# Fitting a helical minibinder to SigB

A surface that mixes oily side chains with carboxylates sets a binder two tasks at once: cover the nonpolar patch closely, and give the nearby charges suitable partners. The largely helical site considered here, on the RNA polymerase sigma factor SigB from Bacillota, poses this problem.

Target sequence: MSSASNKQLELWRQYTDTKNPAIKEQLIIEYSNIVKYIAGRLSIYFGSNVEYDDLIGYGIFGLIDAIEKFDINKGVKFETYASLRIRGSIIDSIRELDWVPSP

Starting binder sequence: QELTEEEREEEEEREIEEAFEKAFIRLALYLYDLMKEAEAKSESASKEDKKRRRKAFKKIFKIYFRKMRKRLKAYLRQ

A model of the two together, with the target as the first chain:
């Protein structure tokens, strides 16, 4: 994962100042590639028992959680924090929702 | 410089995919917010109840996302 772009930094500044829902949506769009990357790797790891599109969905919930809980003043890069939360959300969701095959 | 017909068709597909992605994100935000509202209104805020509620909302989201992706894929293959 690369460091944050100037666009990303400005979106974070605006979101922190206003908590504007439209800015929150833009943040999700800006970081959605992290979700796609992690979901892709986990899709390969878990194999045919999981669907990539499902992992994207689980990951998006994790990303939203990360955006709501992230403290820009803690000195941790958002991408690092978000990656941990997205991966955890996907793995937890697989265990909770798909641990027993059912129609 | 004018776009070729092939380039115009590719741009239109990109625009449709971008619109789908935005709609999907808005759906996810909507469902996430409903989940948070339900958690805030619960008189019994046990960890087990919150986990069960999040699982239910994730199931609903999975169903709608699968339907949206399937319809997008069918549309683009026409």
């Amino acid at each position: 994962m690369s460091s944050a772009s100037n666009k990303q930094l400005e979106l974070w500044r605006q979101y922190t100042d206003t908590k504007n829902p439209a800015i929150k949506e833009q943040l999700i769009i800006e970081y959605s590639n992290i979700v796609k990357y992690i979901a892709g790797r986990l899709s390969i790891y878990f194999g045919s028992n999981v669907e990539y599109d499902d992992l994207i969905g689980y990951g998006i919930f994790g990303l939203i959680d990360a955006i709501e809980k992230f403290d820009i003043n803690k000195g941790v890069k958002f991408e690092t924090y978000a990656s941990l939360r997205i991966r955890g959300s996907i793995i937890d969701s697989i265990r909770e929702l798909d641990w027993v095959p059912s129609p | 410089q004018e776009l070729t017909e092939e380039e115009r068709e590719e741009e239109e597909e990109r625009e449709i995919e971008e619109a789908f992605e935005k709609a999907f994100i808005r759906l996810a935000l909507y469902l996430y917010d409903l989940m948070k509202e339900a958690e805030a209104k619960s008189e019994s805020a046990s960890k087990e109840d919150k986990k069960r509620r999040r699982k239910a909302f994730k199931k609903i989201f999975k169903i709608y996302f699968r339907k949206m992706r399937k319809r997008l894929k069918a549309y683009l293959r026409q």

Every structure and outcome below comes from a prediction model, and no binding was measured. The 78-residue binder meets the target with two helices. Each round makes one mutation in the running best and compares the result with it.

## Helix 2 and the target's aromatic patch

Round 1 makes F61→M in binder helix 2, and predicted binding is stronger. The phenylalanine lies against target G57 and target F61, while the methionine initially registers only against target F61. Two hydrogen bonds also disappear, from binder Y32 to target E68 and from binder K55 to the backbone of target E96. The contacts do not explain the gain, though a flexible chain may settle beside the target's ring more easily. M61 is carried forward.

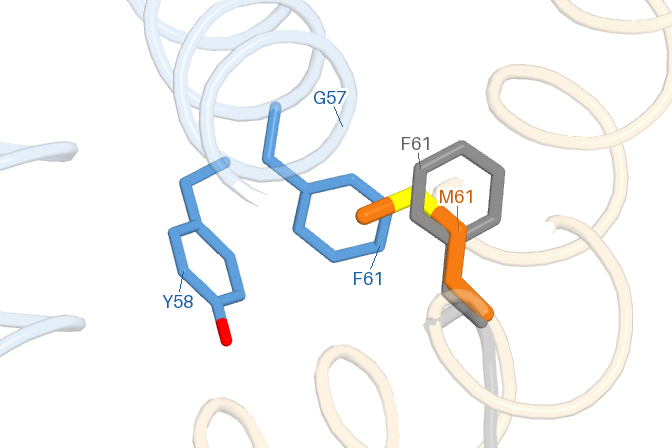
Binder F61→M beside target G57, Y58 and F61, with the old side chain gray, the new one orange and target residues blue. Only one of the repeated predictions is pictured each time, with dashes for its possible hydrogen bonds; a bond that most other predictions lack is treated as absent in the text.

Round 2 tries K58→Q on the same helix, which is favored by the calculation. Like the lysine, the glutamine rests on target F61 and hydrogen-bonds to target S93, and it adds contact with target Y58. Elsewhere, binder A28 meets target I60 and binder R54 gains a hydrogen bond to target S89. A neutral amide plausibly costs less to shelter among aromatic rings than a charged amine does. Q58 joins M61 in the running best.

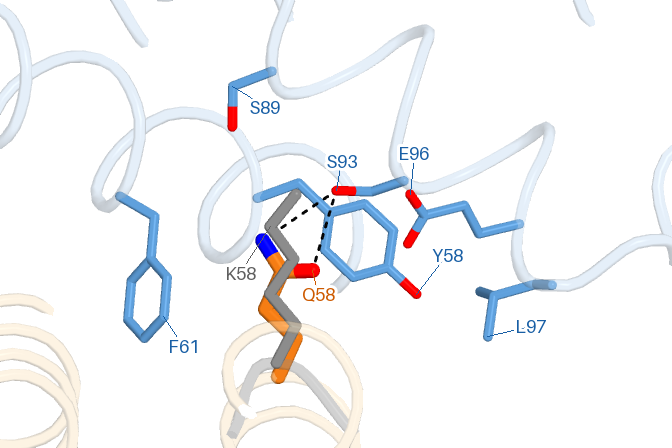
Binder K58→Q with target Y58, F61, S89, S93, E96 and L97.

## Both helices around target F61

In round 3, Y32→N in helix 1 is predicted to be highly deleterious. The tyrosine spans target F61, I64, D65 and E68 and donates a hydrogen bond to D65. Asparagine retains only I64, and binder R54 loses its hold on target F61 and D65. The tyrosine seems to suit this boundary because its ring covers nonpolar surface while its hydroxyl reaches an acid. Y32 stays.

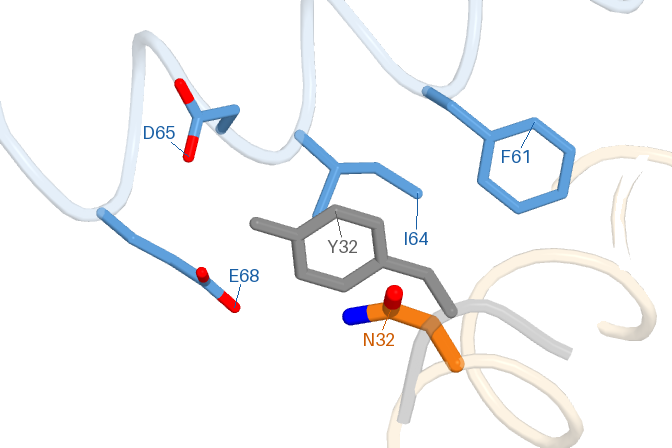
Binder Y32→N among target F61, I64, D65 and E68.

With F57→L in helix 2, round 4 gives much weaker predicted binding. Either side chain touches target F61, but with leucine the surroundings loosen. Binder M35 leaves that ring, binder M61 loses the contact it makes with target G57 in the running best, and binder R54 lets go of target S89. A new salt bridge from binder R66 to target E51 does not compensate. The flat ring may help organize its neighbors, and the mutation is dropped.

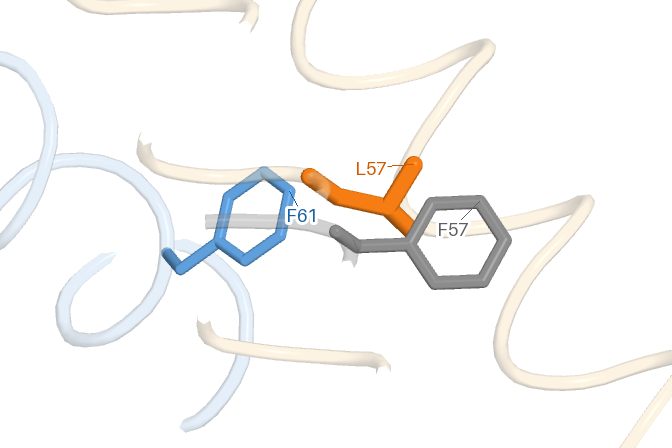
Binder F57→L next to target F61.

Round 5 tests F57→Y, which is predicted to be neutral. Tyrosine sits against target F61 as phenylalanine does, with no contact changes elsewhere. Taken with the leucine result, this suggests that the aromatic ring matters and an added hydroxyl is tolerated. The running best keeps F57.

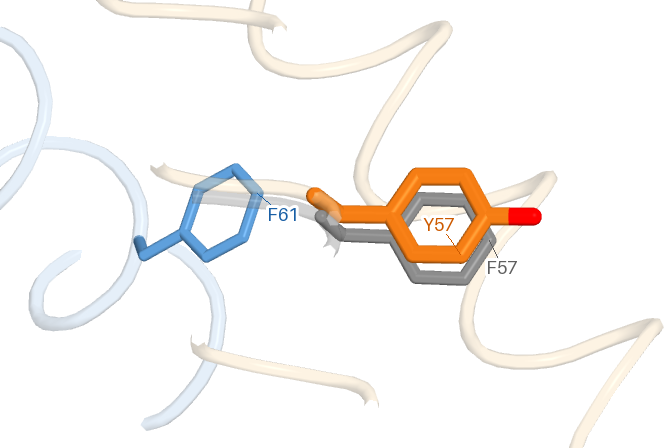
Binder F57→Y next to target F61.

## Charged edges and the nonpolar surface between them

Round 6 brings R69→K in helix 2, and the calculation disfavors it. Both residues form a salt bridge with target D53, and binder M61 even gains contact with target I60, so the contacts offer no clear cause. Arginine's broad guanidinium group may engage the carboxylate better than a single amine can. R69 is retained.

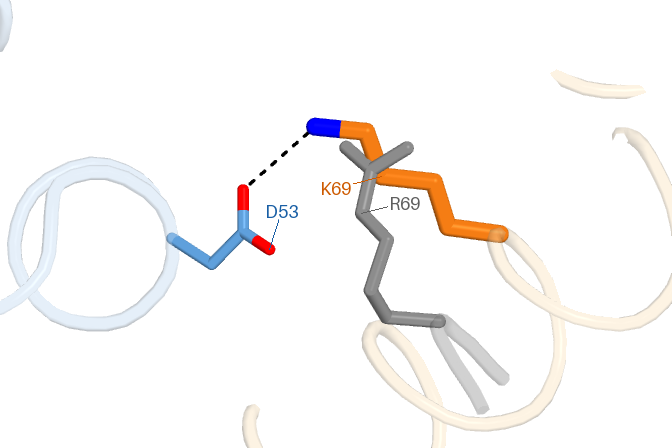
Binder R69→K facing target D53.

In round 7, L29→A in helix 1 leaves predicted binding far weaker. Leucine nestles among target K24, E25, I28 and I64, whereas alanine only grazes the two isoleucines. Binder A28 and M61 also lose their contacts with target I60 and G57, respectively. Removing three carbons probably leaves a gap that unsettles the packing of both helices, and L29 stays.

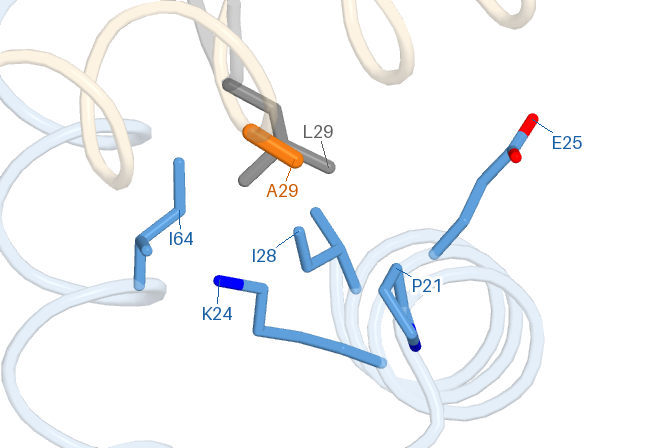
Binder L29→A with target P21, K24, E25, I28 and I64.

E21→S, the helix 1 mutation of round 8, is predicted to be deleterious. Glutamate makes a salt bridge with target K36, which the short, uncharged serine scarcely reaches. Binder Q58 picks up hydrogen bonds and binder K59 pairs with target E96, but these do not offset the change. The lost charge pair is the likely cause, and E21 remains.

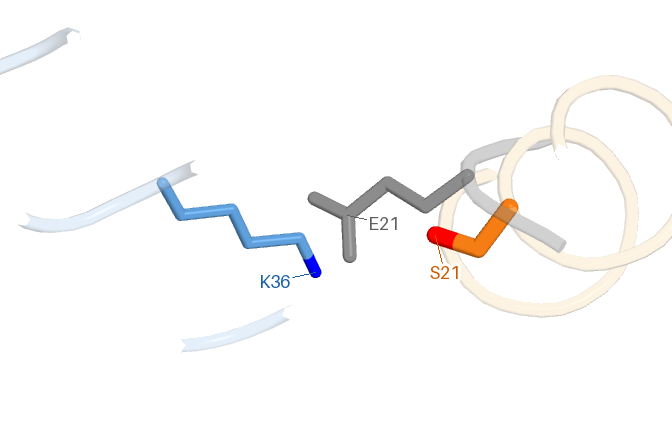
Binder E21→S facing target K36.

## The junction of target F61, D65 and S89

Round 9 places R54→I in helix 2, a mutation strongly disfavored by the calculation. The arginine does three jobs: it lies against target F61, forms a salt bridge with target D65 and hydrogen-bonds to target S89. Isoleucine, shorter and wholly nonpolar, makes no lasting contact with the target. It apparently lacks both the reach and the charge for this spot, and is discarded.

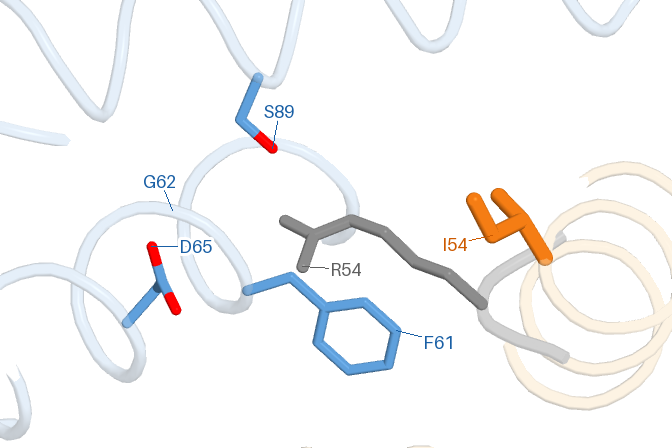
Binder R54→I with target F61, G62, D65 and S89.

Round 10 tries R54→W, and predicted binding is much weaker. Tryptophan preserves the contact with target F61 but replaces neither polar interaction, while binder A28 and M35 lose their packing on the target. Since covering the ring is not enough, the two variants together point to arginine's charged, hydrogen-bonding tip as important. R54 is kept.

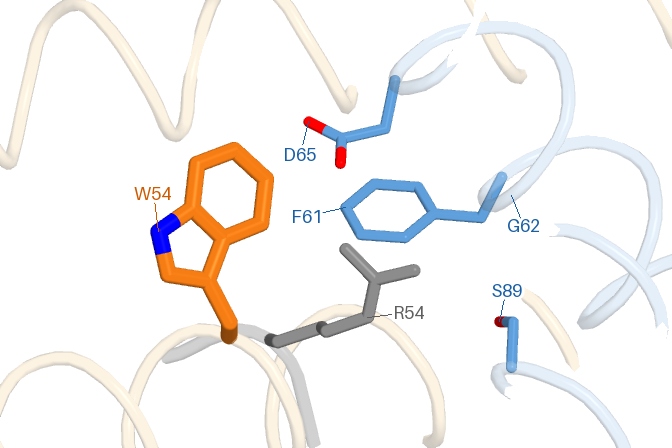
Binder R54→W with target F61, G62, D65 and S89.

## Around target D53, D54 and I60

For round 11, K62→N in helix 2 leaves predicted binding essentially unchanged. In the running best, the lysine leans on target D54 without a salt bridge. Asparagine only brushes target D53, D54, G57 and Y58, and binder Q58 gains a hydrogen bond to the backbone of target Y58. The lysine seems to contribute little that cannot be replaced, but with no gain on offer it stays.

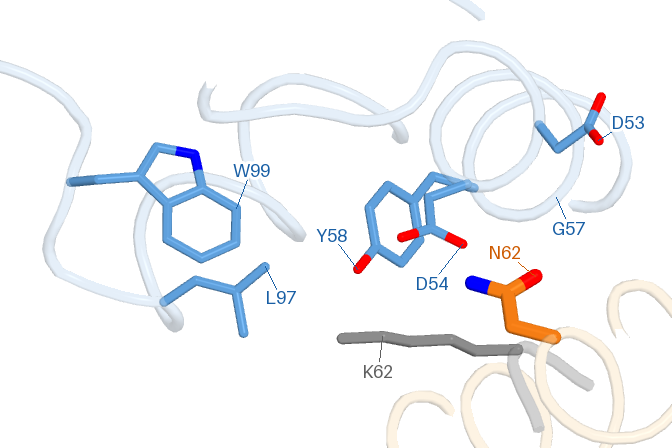
Binder K62→N near target D53, D54, G57, Y58, L97 and W99.

Round 12 makes A28→S in helix 1, and the predicted effect is severely deleterious. Alanine's methyl group sits on target I60, while serine makes only glancing contact with I60 and I64. Binder F57 slips off target F61, and binder Q58 trades target S93 for S89. A hydroxyl is costly to bury between hydrocarbon side chains, which may be why one added oxygen matters so much. A28 stays.

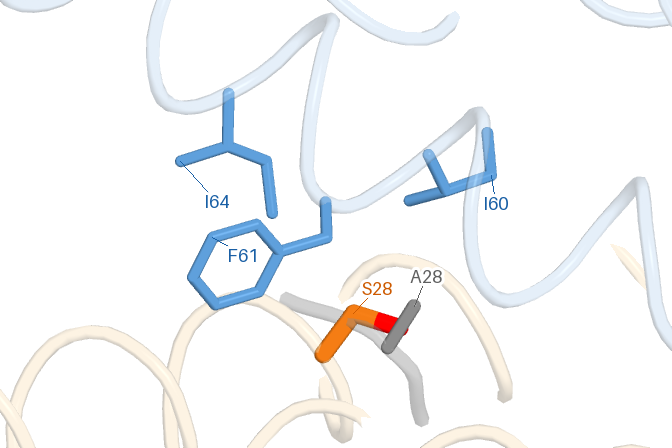
Binder A28→S against target I60, F61 and I64.

In round 13, R69→N in helix 2 is disfavored by the calculation. Asparagine touches target D53 and hydrogen-bonds to it, but the salt bridge is gone. Because lysine also fell short with its charge intact, the inferred preference is for arginine's combination of charge, reach and multiple hydrogen-bond donors. The running best is unchanged.

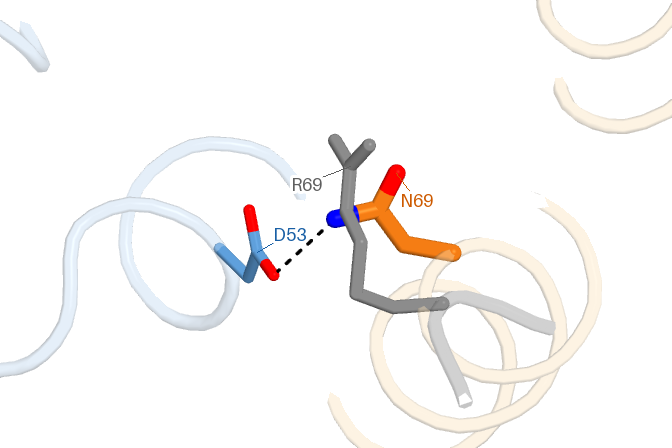
Binder R69→N facing target D53.

F65→Y, made in helix 2 in round 14, yields far weaker predicted binding. Phenylalanine lies over target G57, where the absence of a side chain leaves room for a ring. Tyrosine instead contacts target D53 and I56, and the binder loses its M61 contact with target G57 and its A28 contact with target I60. The hydroxyl tolerated at binder position 57 seems here to push the ring out of place. F65 is retained.

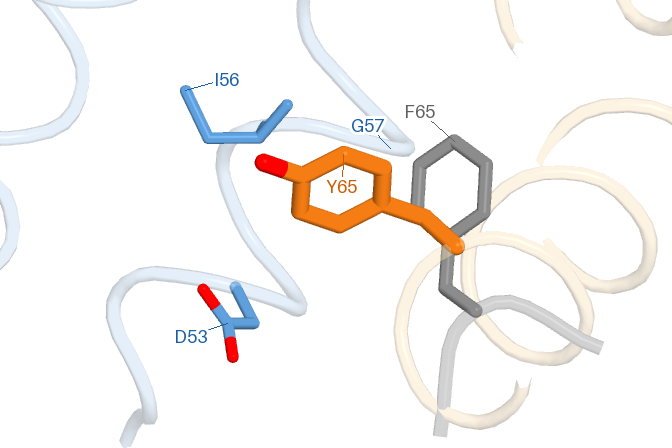
Binder F65→Y with target D53, I56 and G57.

## Helix 1 along target I64

Round 15 tests L29→M, and predicted binding is weaker. Methionine keeps leucine's contacts with target K24, E25 and I28, but reaches toward target P21 and gives up I64. Binder R54 also loses its hydrogen bond to target S89. The penalty is smaller than with alanine, suggesting that nonpolar bulk helps and that leucine's branched shape fills the space best of the three. L29 remains.

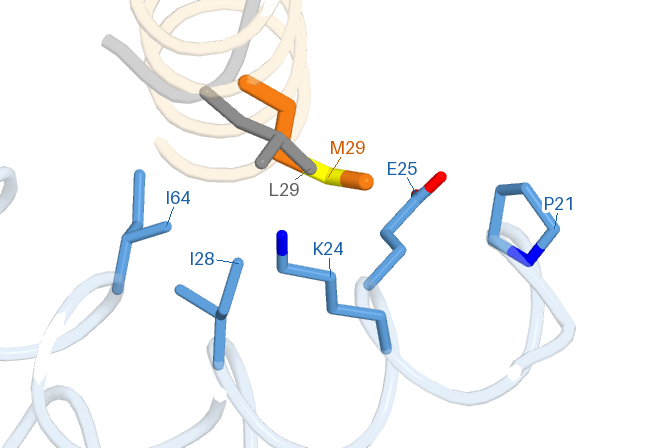
Binder L29→M with target P21, K24, E25, I28 and I64.

In round 16, Y32→E in helix 1 is heavily disfavored by the calculation. Of tyrosine's four target partners, glutamate keeps only a faint touch on F61, and the hydrogen bond to target D65 is lost. Repulsion from target D65 and E68 may contribute. However, neutral asparagine also fared very poorly, so the missing ring and hydroxyl are the likelier shared cause. The mutation is not kept.

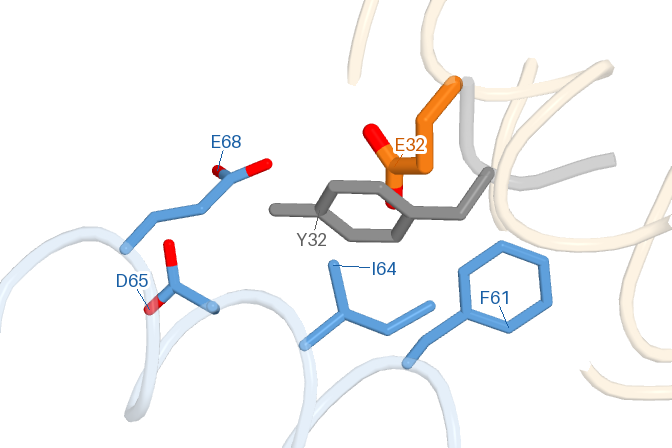
Binder Y32→E among target F61, I64, D65 and E68.

## What the SigB surface asks of a binder

The best design overall carries F61→M + K58→Q. Its predicted binding is stronger than that of the starting design, and its interface is modelled with confidence.

Final binder sequence: QELTEEEREEEEEREIEEAFEKAFIRLALYLYDLMKEAEAKSESASKEDKKRRRKAFQKIMKIYFRKMRKRLKAYLRQ

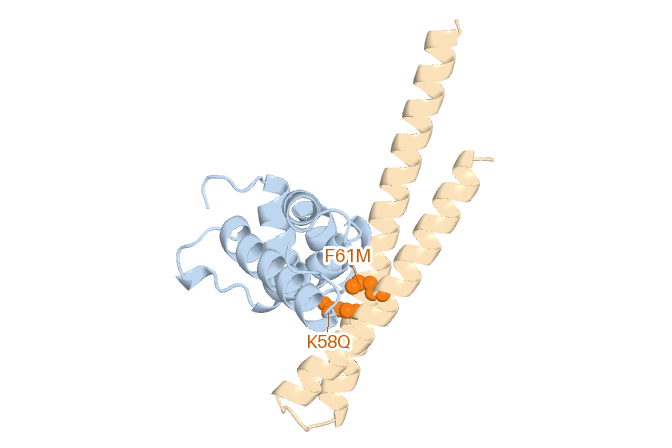
The whole final complex, with the target pale blue, the binder pale orange and the side chains that differ from the start as orange spheres.

The predictions favor a closely fitted nonpolar center over target I28, G57, I60, F61 and I64. On the binder, this means a small methyl group at 28, a branched leucine at 29, an aromatic ring at 57, flexible methionine at 61 and phenylalanine at 65. Where this patch meets polar residues, they favor side chains that both pack and hydrogen-bond: binder Y32 and R54 toward target D65, and neutral Q58 toward target S93.

At the edges, the calculation prefers binder E21 opposite target K36 and binder R69 opposite target D53, while binder position 62 accepts either lysine or asparagine. The largest predicted penalties mark what to avoid on the binder: shrinking position 29, removing the ring at 32 or 57, adding a hydroxyl at 28 or 65, and replacing R54 with a hydrophobic residue.